# Mutating a minibinder against the bS18 alanine N-acetyltransferase

A binder at this site on [ribosomal protein bS18]-alanine N-acetyltransferase, from Gammaproteobacteria, faced a mixed surface. Aliphatic side chains and aromatic rings lay among acidic groups and an arginine, so covering the nonpolar parts risked taking water away from their polar neighbours. The structures and binding effects described here are plausible, but all were predicted and none was measured.

Target sequence: MAEFHAGFCSRPMTDADIDAVVAIEEASQPTPWSAQVFRDCFTSGYRCDVVTRDEQVVAFIVVSWVLDEAHLLNVAVAPAMQRRGVAWALIRDSIRRCQERGLTQMYLEVRESNTGARALYAHLGFEEIGQRRNYYRTVGGRENAVLMMLGLR

Starting minibinder, 85 residues: MLLNLSEDFKKRFEKFIKELKGLVDEETLEEVKNFLKGKNKIEVKELEKFLRELNKKITNSEAKEALKKFVFIYFLEKQEIIQKQ

The two are predicted to dock like this:
């Protein structure tokens, strides 16, 4: 398990967590995932984890893989708990698990305007490999998605 | 999770089929040709299972590379579908 700051714990997501996870997602994204998308990830067998503090869910991550590549599908931290290294620790834990599984690369997509997340991913070793034009919706139109990749060992 | 099969995704799947021609046995190629035939939707679990099982049958390195390229295309399509839901 990746080491979290004192008071934070990670564990597998359960169905009982879905309302809290959706609340975090809604606070984090202009076009949030629905509860049904999270349930679909469960039934598809994807790796879904949460981070708790004082038994309250404060972050989540969803990862899937096909063949030898991992896909970081979503990660978010409750606004009140941001900038405390929670996302970094959660993603590093996911990277370690994927490496132990023998996966060779991890992909993600992130909004071009999300400079904080892009900086975090770059710090974790992700490199930009391309973009999808006008992929994400915004209030006044659309914005590009940046595709990033991390080589795993 | 239900994946709606876009026109573009179907065209990319057809390209994948063409890339496998001559690289896998005829029984395997026919199985791939028929997998999405007549479908407009598929469960992601079913598609991912198909891709994993296909990988076990493929020994040719060019065919494996074609499969990896398609898996990346699938990742992009899956992300797009999730964003629409």
């Amino acid at each position: 398990m990746a080491e979290f700051h004192a008071g934070f714990c990670s564990r597998p997501m359960t169905d009982a967590d879905i309302d809290a996870v959706v609340a975090i997602e809604e606070a984090s994204q202009p076009t949030p995932w629905s509860a049904q998308v999270f349930r679909d990830c469960f039934t598809s067998g994807y790796r879904c984890d949460v981070v708790t503090r004082d038994e309250q869910v404060v972050a989540f991550i969803v990862v899937s893989w096909v063949l030898d590549e991992a896909h970081l599908l979503n990660v978010a931290v409750a606004p009140a708990m941001q900038r405390r290294g929670v996302a970094w620790a959660l993603i590093r834990d996911s990277i370690r698990r994927c490496q132990e599984r023998g996966l060779t690369q991890m992909y993600l997509e992130v909004r071009e305007s999300n400079t904080g997340a892009r900086a975090l991913y770059a710090h974790l070793g992700f490199e930009e490999i391309g973009q999808r034009r006008n992929y994400y919706r915004t209030v006044g139109g659309r914005e590009n998605a940046v595709l990033m990749m991390l080589g795993l060992r | 999770m239900l994946l709606n099969l876009s026109e573009d995704f179907k065209k990319r799947f057809e390209k994948f089929i063409k890339e496998l021609k001559g690289l896998v046995d005829e029984e395997t190629l026919e199985e791939v040709k028929n997998f999405l035939k007549g479908k407009n939707k598929i469960e992601v679990k079913e598609l991912e299972k198909f891709l994993r099982e296909l990988n076990k049958k493929i020994t040719n390195s060019e065919a494996k590379e074609a499969l990896k390229k398609f898996v990346f295309i699938y990742f992009l399509e899956k992300q797009e579908i999730i964003q629409k839901q």

The binder met the target mainly through helices 3 and 4. Helix 3 lay against target S44, Y46, V66 and L67, while helix 4 ran from target L67 past Y107 and E109 to W33 and Y135. In each round, a script mutated the current lead and the variant was compared with that lead.

## Helix 4 and its neighbours on helix 3

Round 1 introduced Q83->D near the end of helix 4, and predicted affinity rose. The glutamine had rested against target Y135 and Y136. The aspartate stayed against Y135 and formed hydrogen bonds with both Y135 and W33. A carboxylate is a good acceptor for a tyrosine hydroxyl and a tryptophan NH, which probably outweighed the cost of approaching the negatively charged target E109. The variant became the current lead.

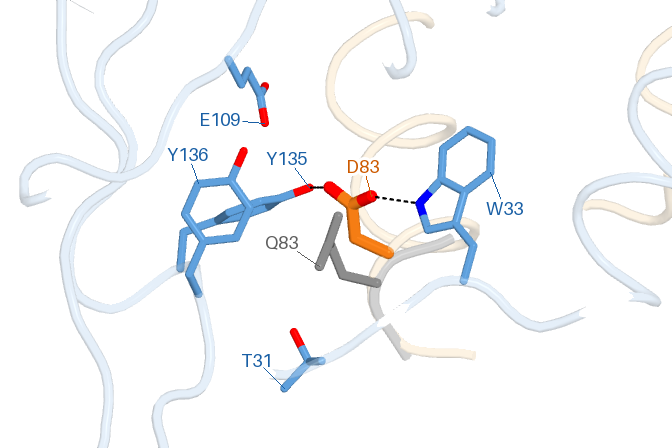
Q83->D beside target W33, E109, Y135 and Y136, with the old side chain in gray, the new one in orange and target residues in blue. These views use one predicted model apiece and draw its polar contacts as dashes; the text counts only contacts that most of the models share.

With K45->M in round 2, computed binding stayed about level. On helix 3, the methionine kept the lysine's contact with target S44 but lost its hydrogen bond to the T43 backbone, suggesting that this bond added little. The mutation was not retained.

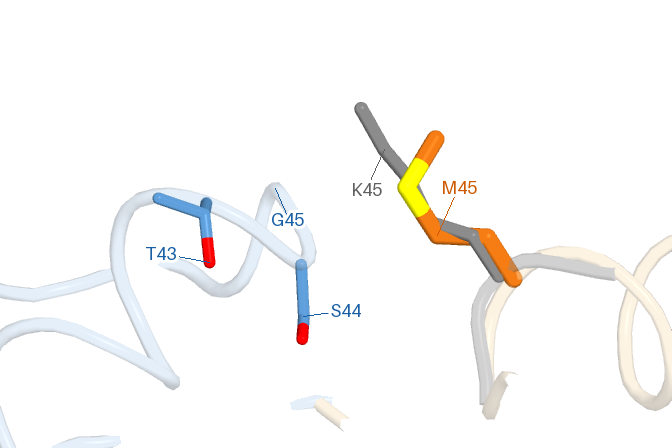
K45->M near target T43, S44 and G45.

Round 3 combined F75->M/E80->K/I81->F on helix 4 and ranked about the same as the current lead. Binder M75 kept contact with target H71 but exchanged L73 and Y107 for V66, E69 and A70. Binder K80 put a positive charge beside target R132, where the glutamate had made a salt bridge, and position 81 had no lasting contact before or after. None of these mutations was kept.

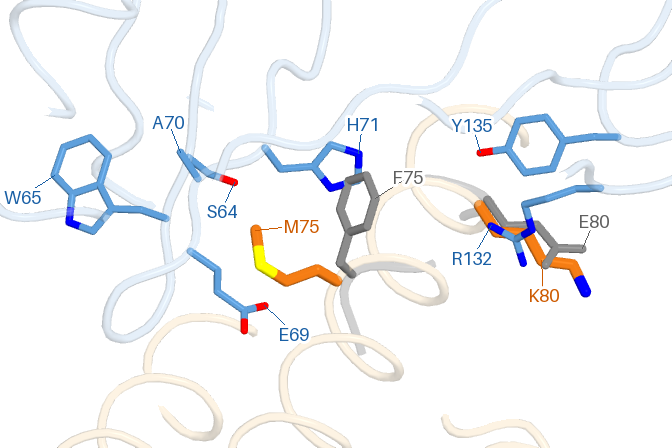
F75->M/E80->K with target E69, A70, H71, R132 and Y135.

F75->M alone, in round 4, was expected to reduce affinity. The phenylalanine had touched target H71, L73 and Y107, whereas the methionine reached V66 and H71. In this background, a flexible chain may have replaced the broad ring imperfectly. The contacts did not explain why the same mutation had been tolerated in round 3. The current lead kept F75.

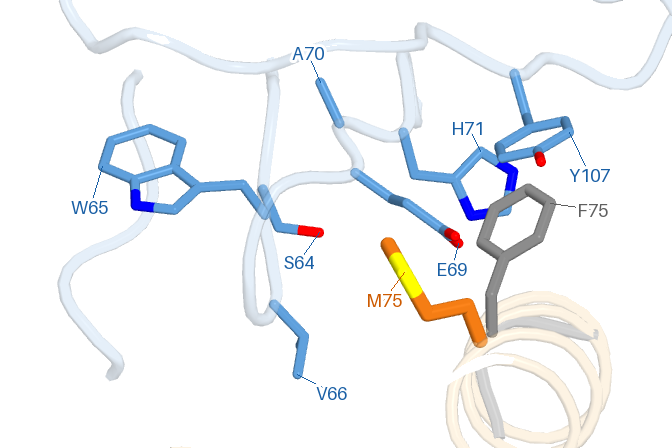
F75->M among target V66, E69, H71 and Y107.

Round 5 tested L51->F, which left predicted affinity essentially unchanged. Both side chains reached from helix 3 to target V66, and the larger ring found no further partner. Either hydrophobic residue seemed adequate, and the leucine stayed.

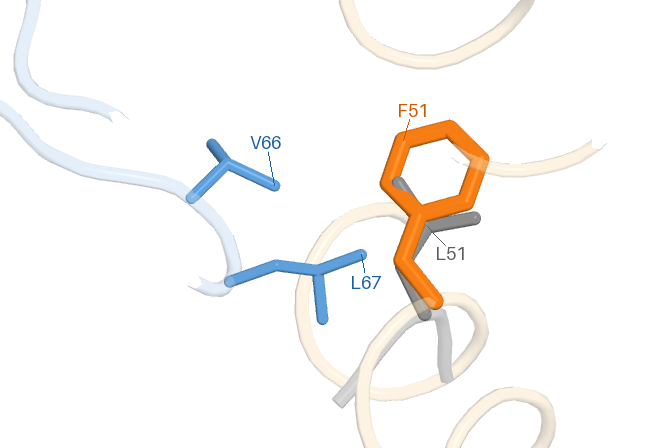
L51->F beside target V66 and L67.

## The target's strands and adjoining loops

Computed binding went down sharply with F72->E in round 6. On helix 4, the phenylalanine had lain against target Y107. The glutamate lost that contact and sat by target E69 instead. Trading aromatic packing for repulsion between carboxylates was the likely cause, and the variant was dropped.

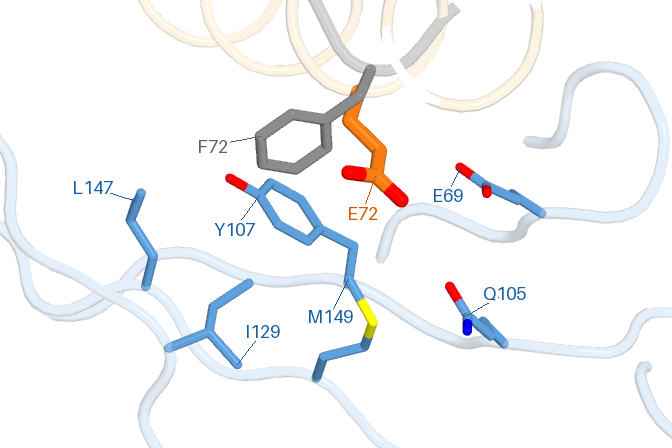
F72->E with target E69, Y107, L147 and M149.

The round 7 variant, Y74->M/Q79->Y/D83->T, was expected to be a much weaker binder. Binder position 74 still touched target V66, and Y79 gained hydrogen bonds to target Y136 and the E109 backbone while losing the one to the L73 backbone. Binder T83, however, only grazed target Y135 and lacked the aspartate's hydrogen bonds to W33 and Y135. That loss may have mattered, as may the bulk of the new tyrosine, but their effects could not be separated. The set was discarded.

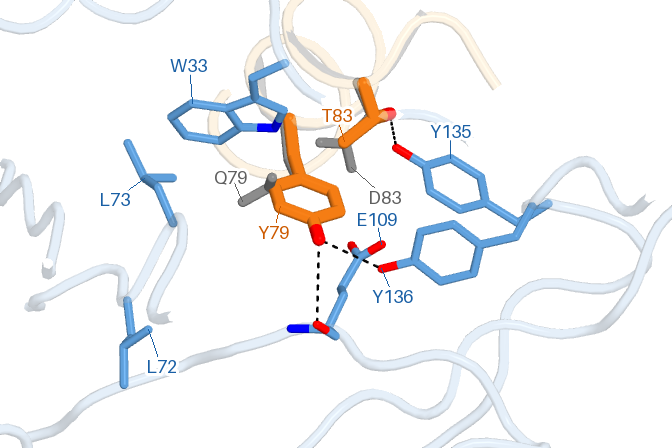
Q79->Y/D83->T among target W33, L73, E109, Y135 and Y136.

In round 8, E48->T ranked far lower and was set aside. The glutamate on helix 3 had hydrogen-bonded to target Y46 and leaned on V66. Threonine may be too short to do the same, and its branched side chain is less suited to a helix. The variant could not be placed reliably on the target, so these explanations remained tentative.

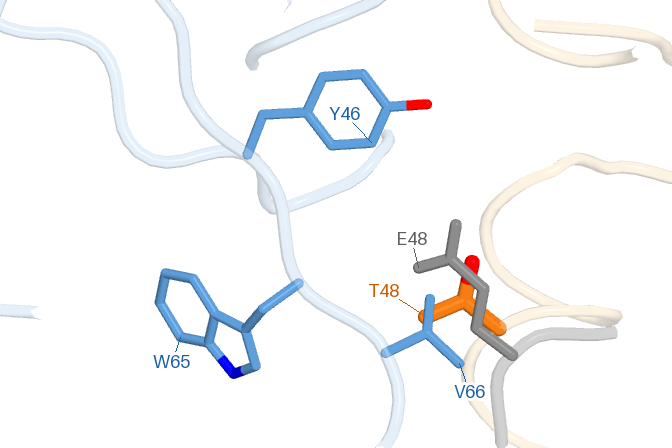
E48->T near target Y46, W65 and V66.

Round 9 brought N55->Y/L67->V/Q79->E, and predicted affinity fell steeply. Binder Y55 still met target L67, but shortening the binder's own L67 to valine left it almost out of reach of that residue. Binder E79 lost the hydrogen bond to the target L73 backbone and placed a negative charge by E109, while binder D83 lost its bond to target W33. Repulsion and looser packing could both have contributed. The current lead was unchanged.

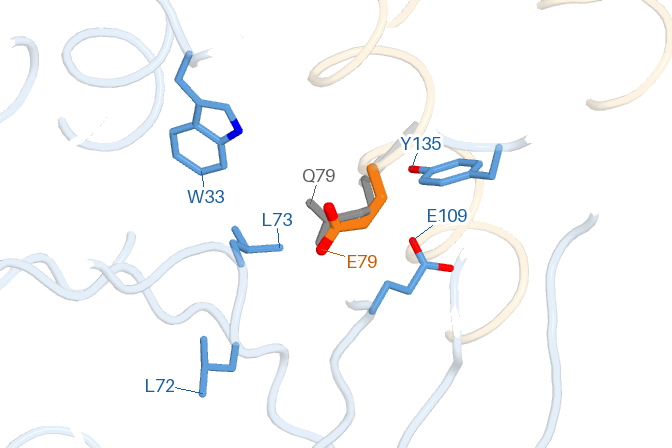
Q79->E with target W33, L73, E109 and Y135.

L51->H, in round 10, was expected to reduce affinity greatly and was not adopted. The leucine had covered target V66, but the histidine variant gave no dependable binding geometry to compare with it. Since phenylalanine had been tolerated here, the polarity of the imidazole was a likelier problem than its size.

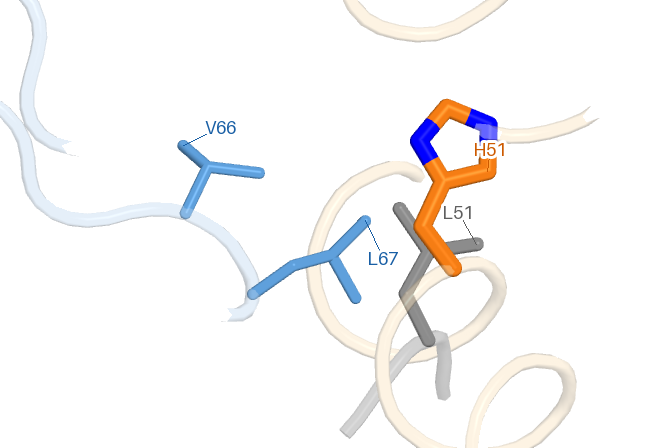
L51->H beside target V66 and L67.

## Along helix 4 and at the binder's periphery

Round 11 combined N4->A/K45->M/Q79->K, and computed binding went up. Binder position 4, on strand 1, had no persistent target contact in either form, and M45 again kept target S44 while giving up the bond to T43. Binder K79 lost the glutamine's hydrogen bond to the target L73 backbone, but it lay along H71 and L73 and formed a salt bridge with E109.

Lysine offers a nonpolar stem and a positive tip, a good chemical match for this part of the target. The close approach of like charges between binder D83 and target E109 also disappeared. Because K45->M alone had been neutral, Q79->K was the most plausible source of the gain, although no variant isolated it. All three mutations joined D83 in the current lead.

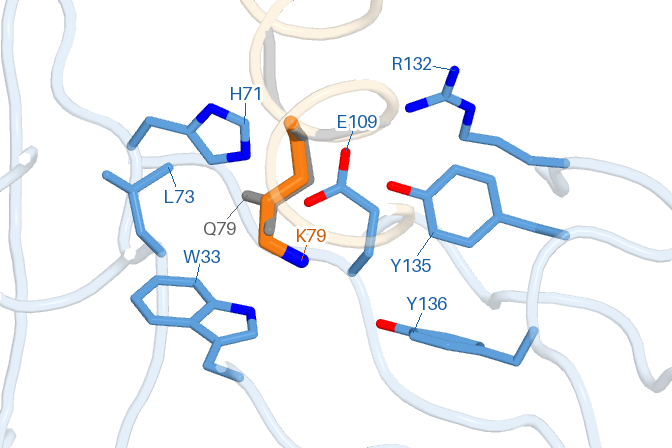
Q79->K among target H71, L73, E109 and Y135.

Predicted affinity fell markedly with Y74->I/L76->Y/I82->Y in round 12. Binder I74 lost the tyrosine's faint contacts with target Y46 and V66, and binder Y76 kept target R132 but lost L147. Binder Y82 extended beyond target W33 to V37, C41, Y46 and L73, with a hydrogen bond to Y46. This wider footprint did not rescue the set, which was dropped. Crowding by the larger rings was possible, but the contacts singled out no cause.

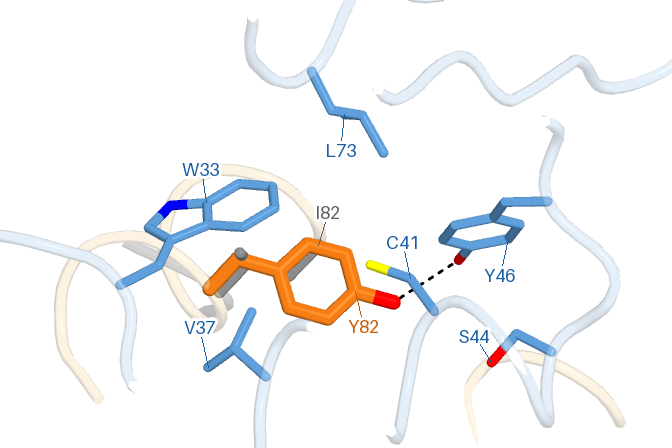
I82->Y with target W33, V37, C41, Y46 and L73.

Round 13 applied F75->M to the new lead, and the variant ranked about level with it. The methionine held target V66, E69 and H71 but lost the ring's contacts with W65 and Y107. Set against round 4, this suggested that the cost of removing the ring depended on the surrounding sequence. Binder F75 was retained.

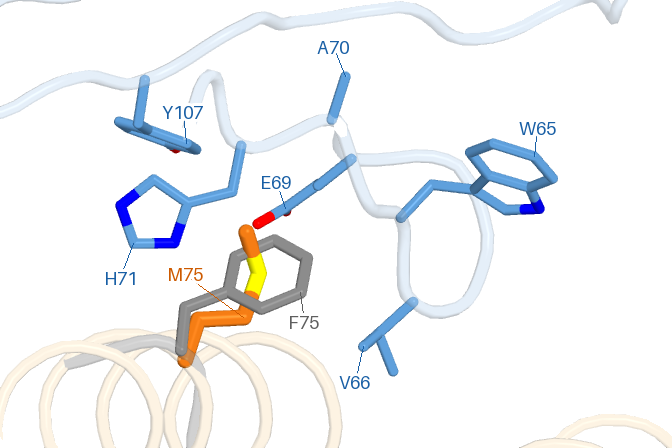
F75->M beside target W65, V66, E69, H71 and Y107.

D25->S, in round 14, was expected to leave affinity much as it was. This binder loop position made no sustained contact with the target as either aspartate or serine, which fitted the outcome. The mutation was not carried forward.

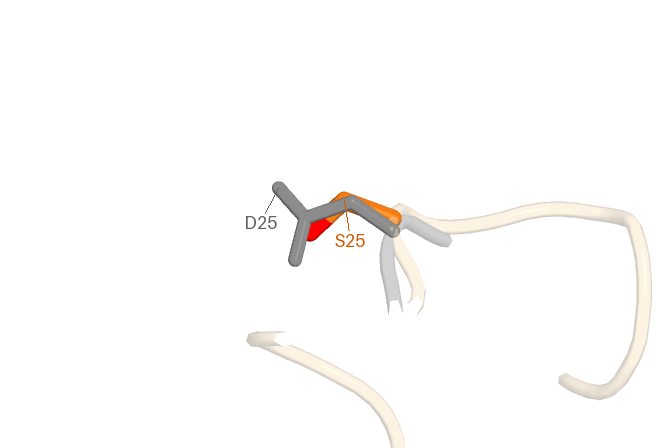
D25->S, with no target residue near enough to be drawn.

Round 15 made D83->I, and the product was expected to be a far weaker binder. Isoleucine lay against target Y135 and Y136, but its side chain could not hydrogen-bond to W33 or Y135. Backbone hydrogen bonds from binder L76 to target R132 and from binder K79 to target Y135 were also lost. Together with the glutamine and threonine variants, this suggested that the position needed a well-placed acceptor more than it needed packing. The aspartate stayed.

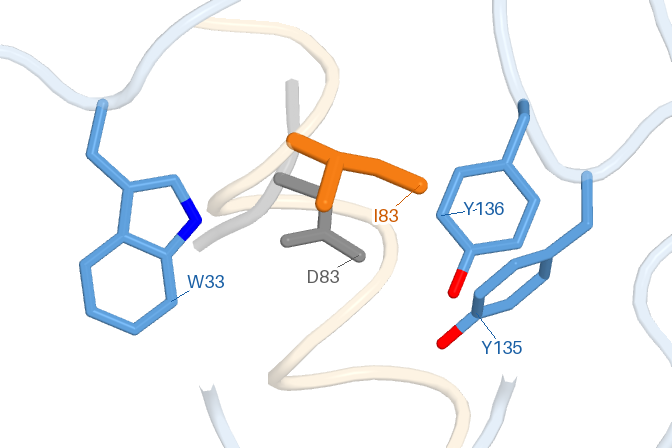
D83->I with target W33, Y135 and Y136.

With K21->E/F75->M/E80->K in round 16, computed binding barely moved. Binder loop position 21 had no stable target contact before or after, and M75 again lost target W65 and Y107. Binder K80 gave up the salt bridge to target R132 but preserved the packing and backbone hydrogen bond with Y135. Neither of those contacts requires an acidic side chain, which may explain the tolerance of a reversed charge. The current lead stood.

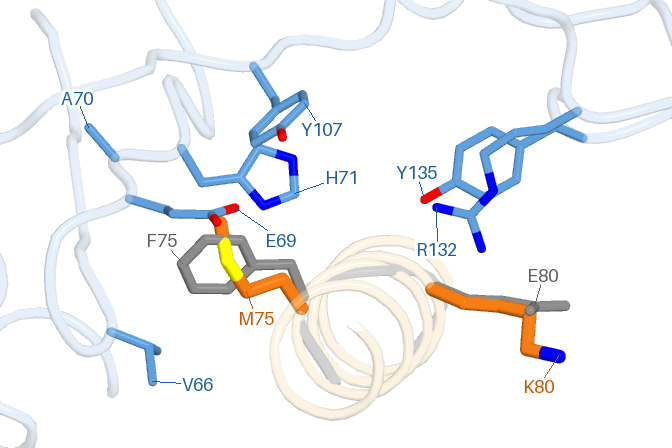
F75->M/E80->K near target V66, H71, Y107, R132 and Y135.

Round 17 tested N55->D/F75->M/E80->K, which ranked about even with the current lead. On helix 3, binder D55 touched target L67 as the similarly sized asparagine had. Binder M75 and K80 repeated their contacts from the previous round, again suggesting that the salt bridge to target R132 was dispensable in this combination. The mutations were not kept.

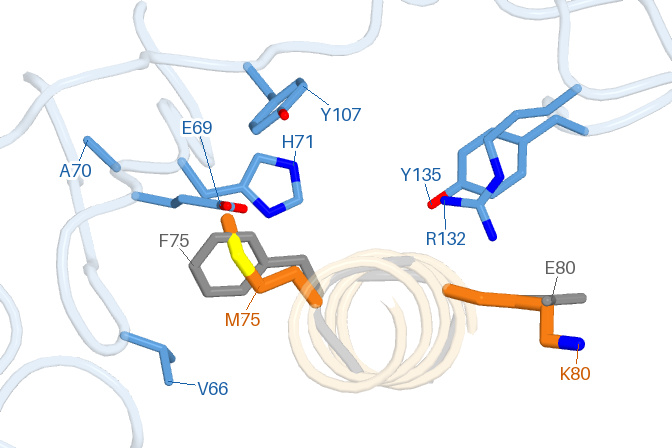
F75->M/E80->K with target E69, H71, Y107, R132 and Y135.

## The interface as a whole

The best design overall came from round 11 and carried N4->A/K45->M/Q79->K/Q83->D. It ranked far higher than the starting design, and its interface was predicted with confidence.

Final sequence: MLLALSEDFKKRFEKFIKELKGLVDEETLEEVKNFLKGKNKIEVMELEKFLRELNKKITNSEAKEALKKFVFIYFLEKKEIIDKQ

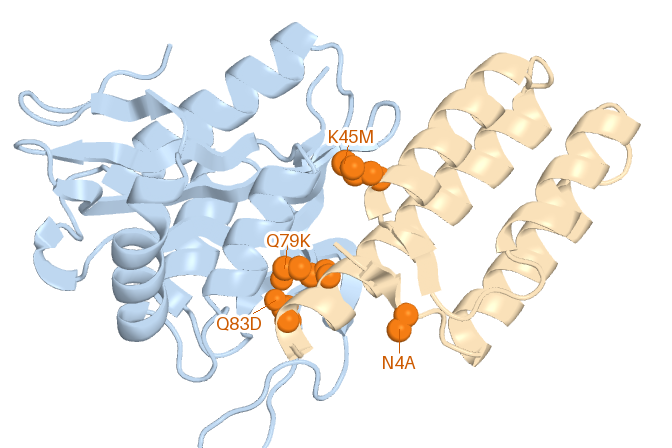
The whole final complex, with the target in pale blue, the binder in pale orange and the side chains that differ from the start as orange spheres.

The predictions favored a binder whose helix 4 matched the target's polar groups closely. The clearest case was aspartate at binder position 83, accepting hydrogen bonds from target W33 and Y135. Lysine at binder position 79, opposite target E109, also appeared favorable, though it was only tested alongside other mutations. On helix 3, binder E48 was strongly preferred to threonine, probably for its reach to target Y46.

For packing, the predictions favored the aromatic binder F72 against target Y107, and leucine or phenylalanine at binder position 51 against target V66. Phenylalanine was the safer choice at binder position 75, where methionine at best matched it. Binder V71 and K78 also lay in the interface but were never varied, and L76 and I82 were changed only together, so their individual requirements remained open. Binder positions 25 and 45 were tolerant of the changes tried, as was position 80 within combinations.

The predictions argued against an acid at binder position 72 beside target E69, a polar ring at position 51 and a purely hydrophobic side chain at position 83. Less directly, they disfavored glutamate or tyrosine at binder position 79 and the combined enlargement of positions 76 and 82. Across the site, they favored matching charge and hydrogen bonding, supported by hydrophobic packing, over simply touching more of the target.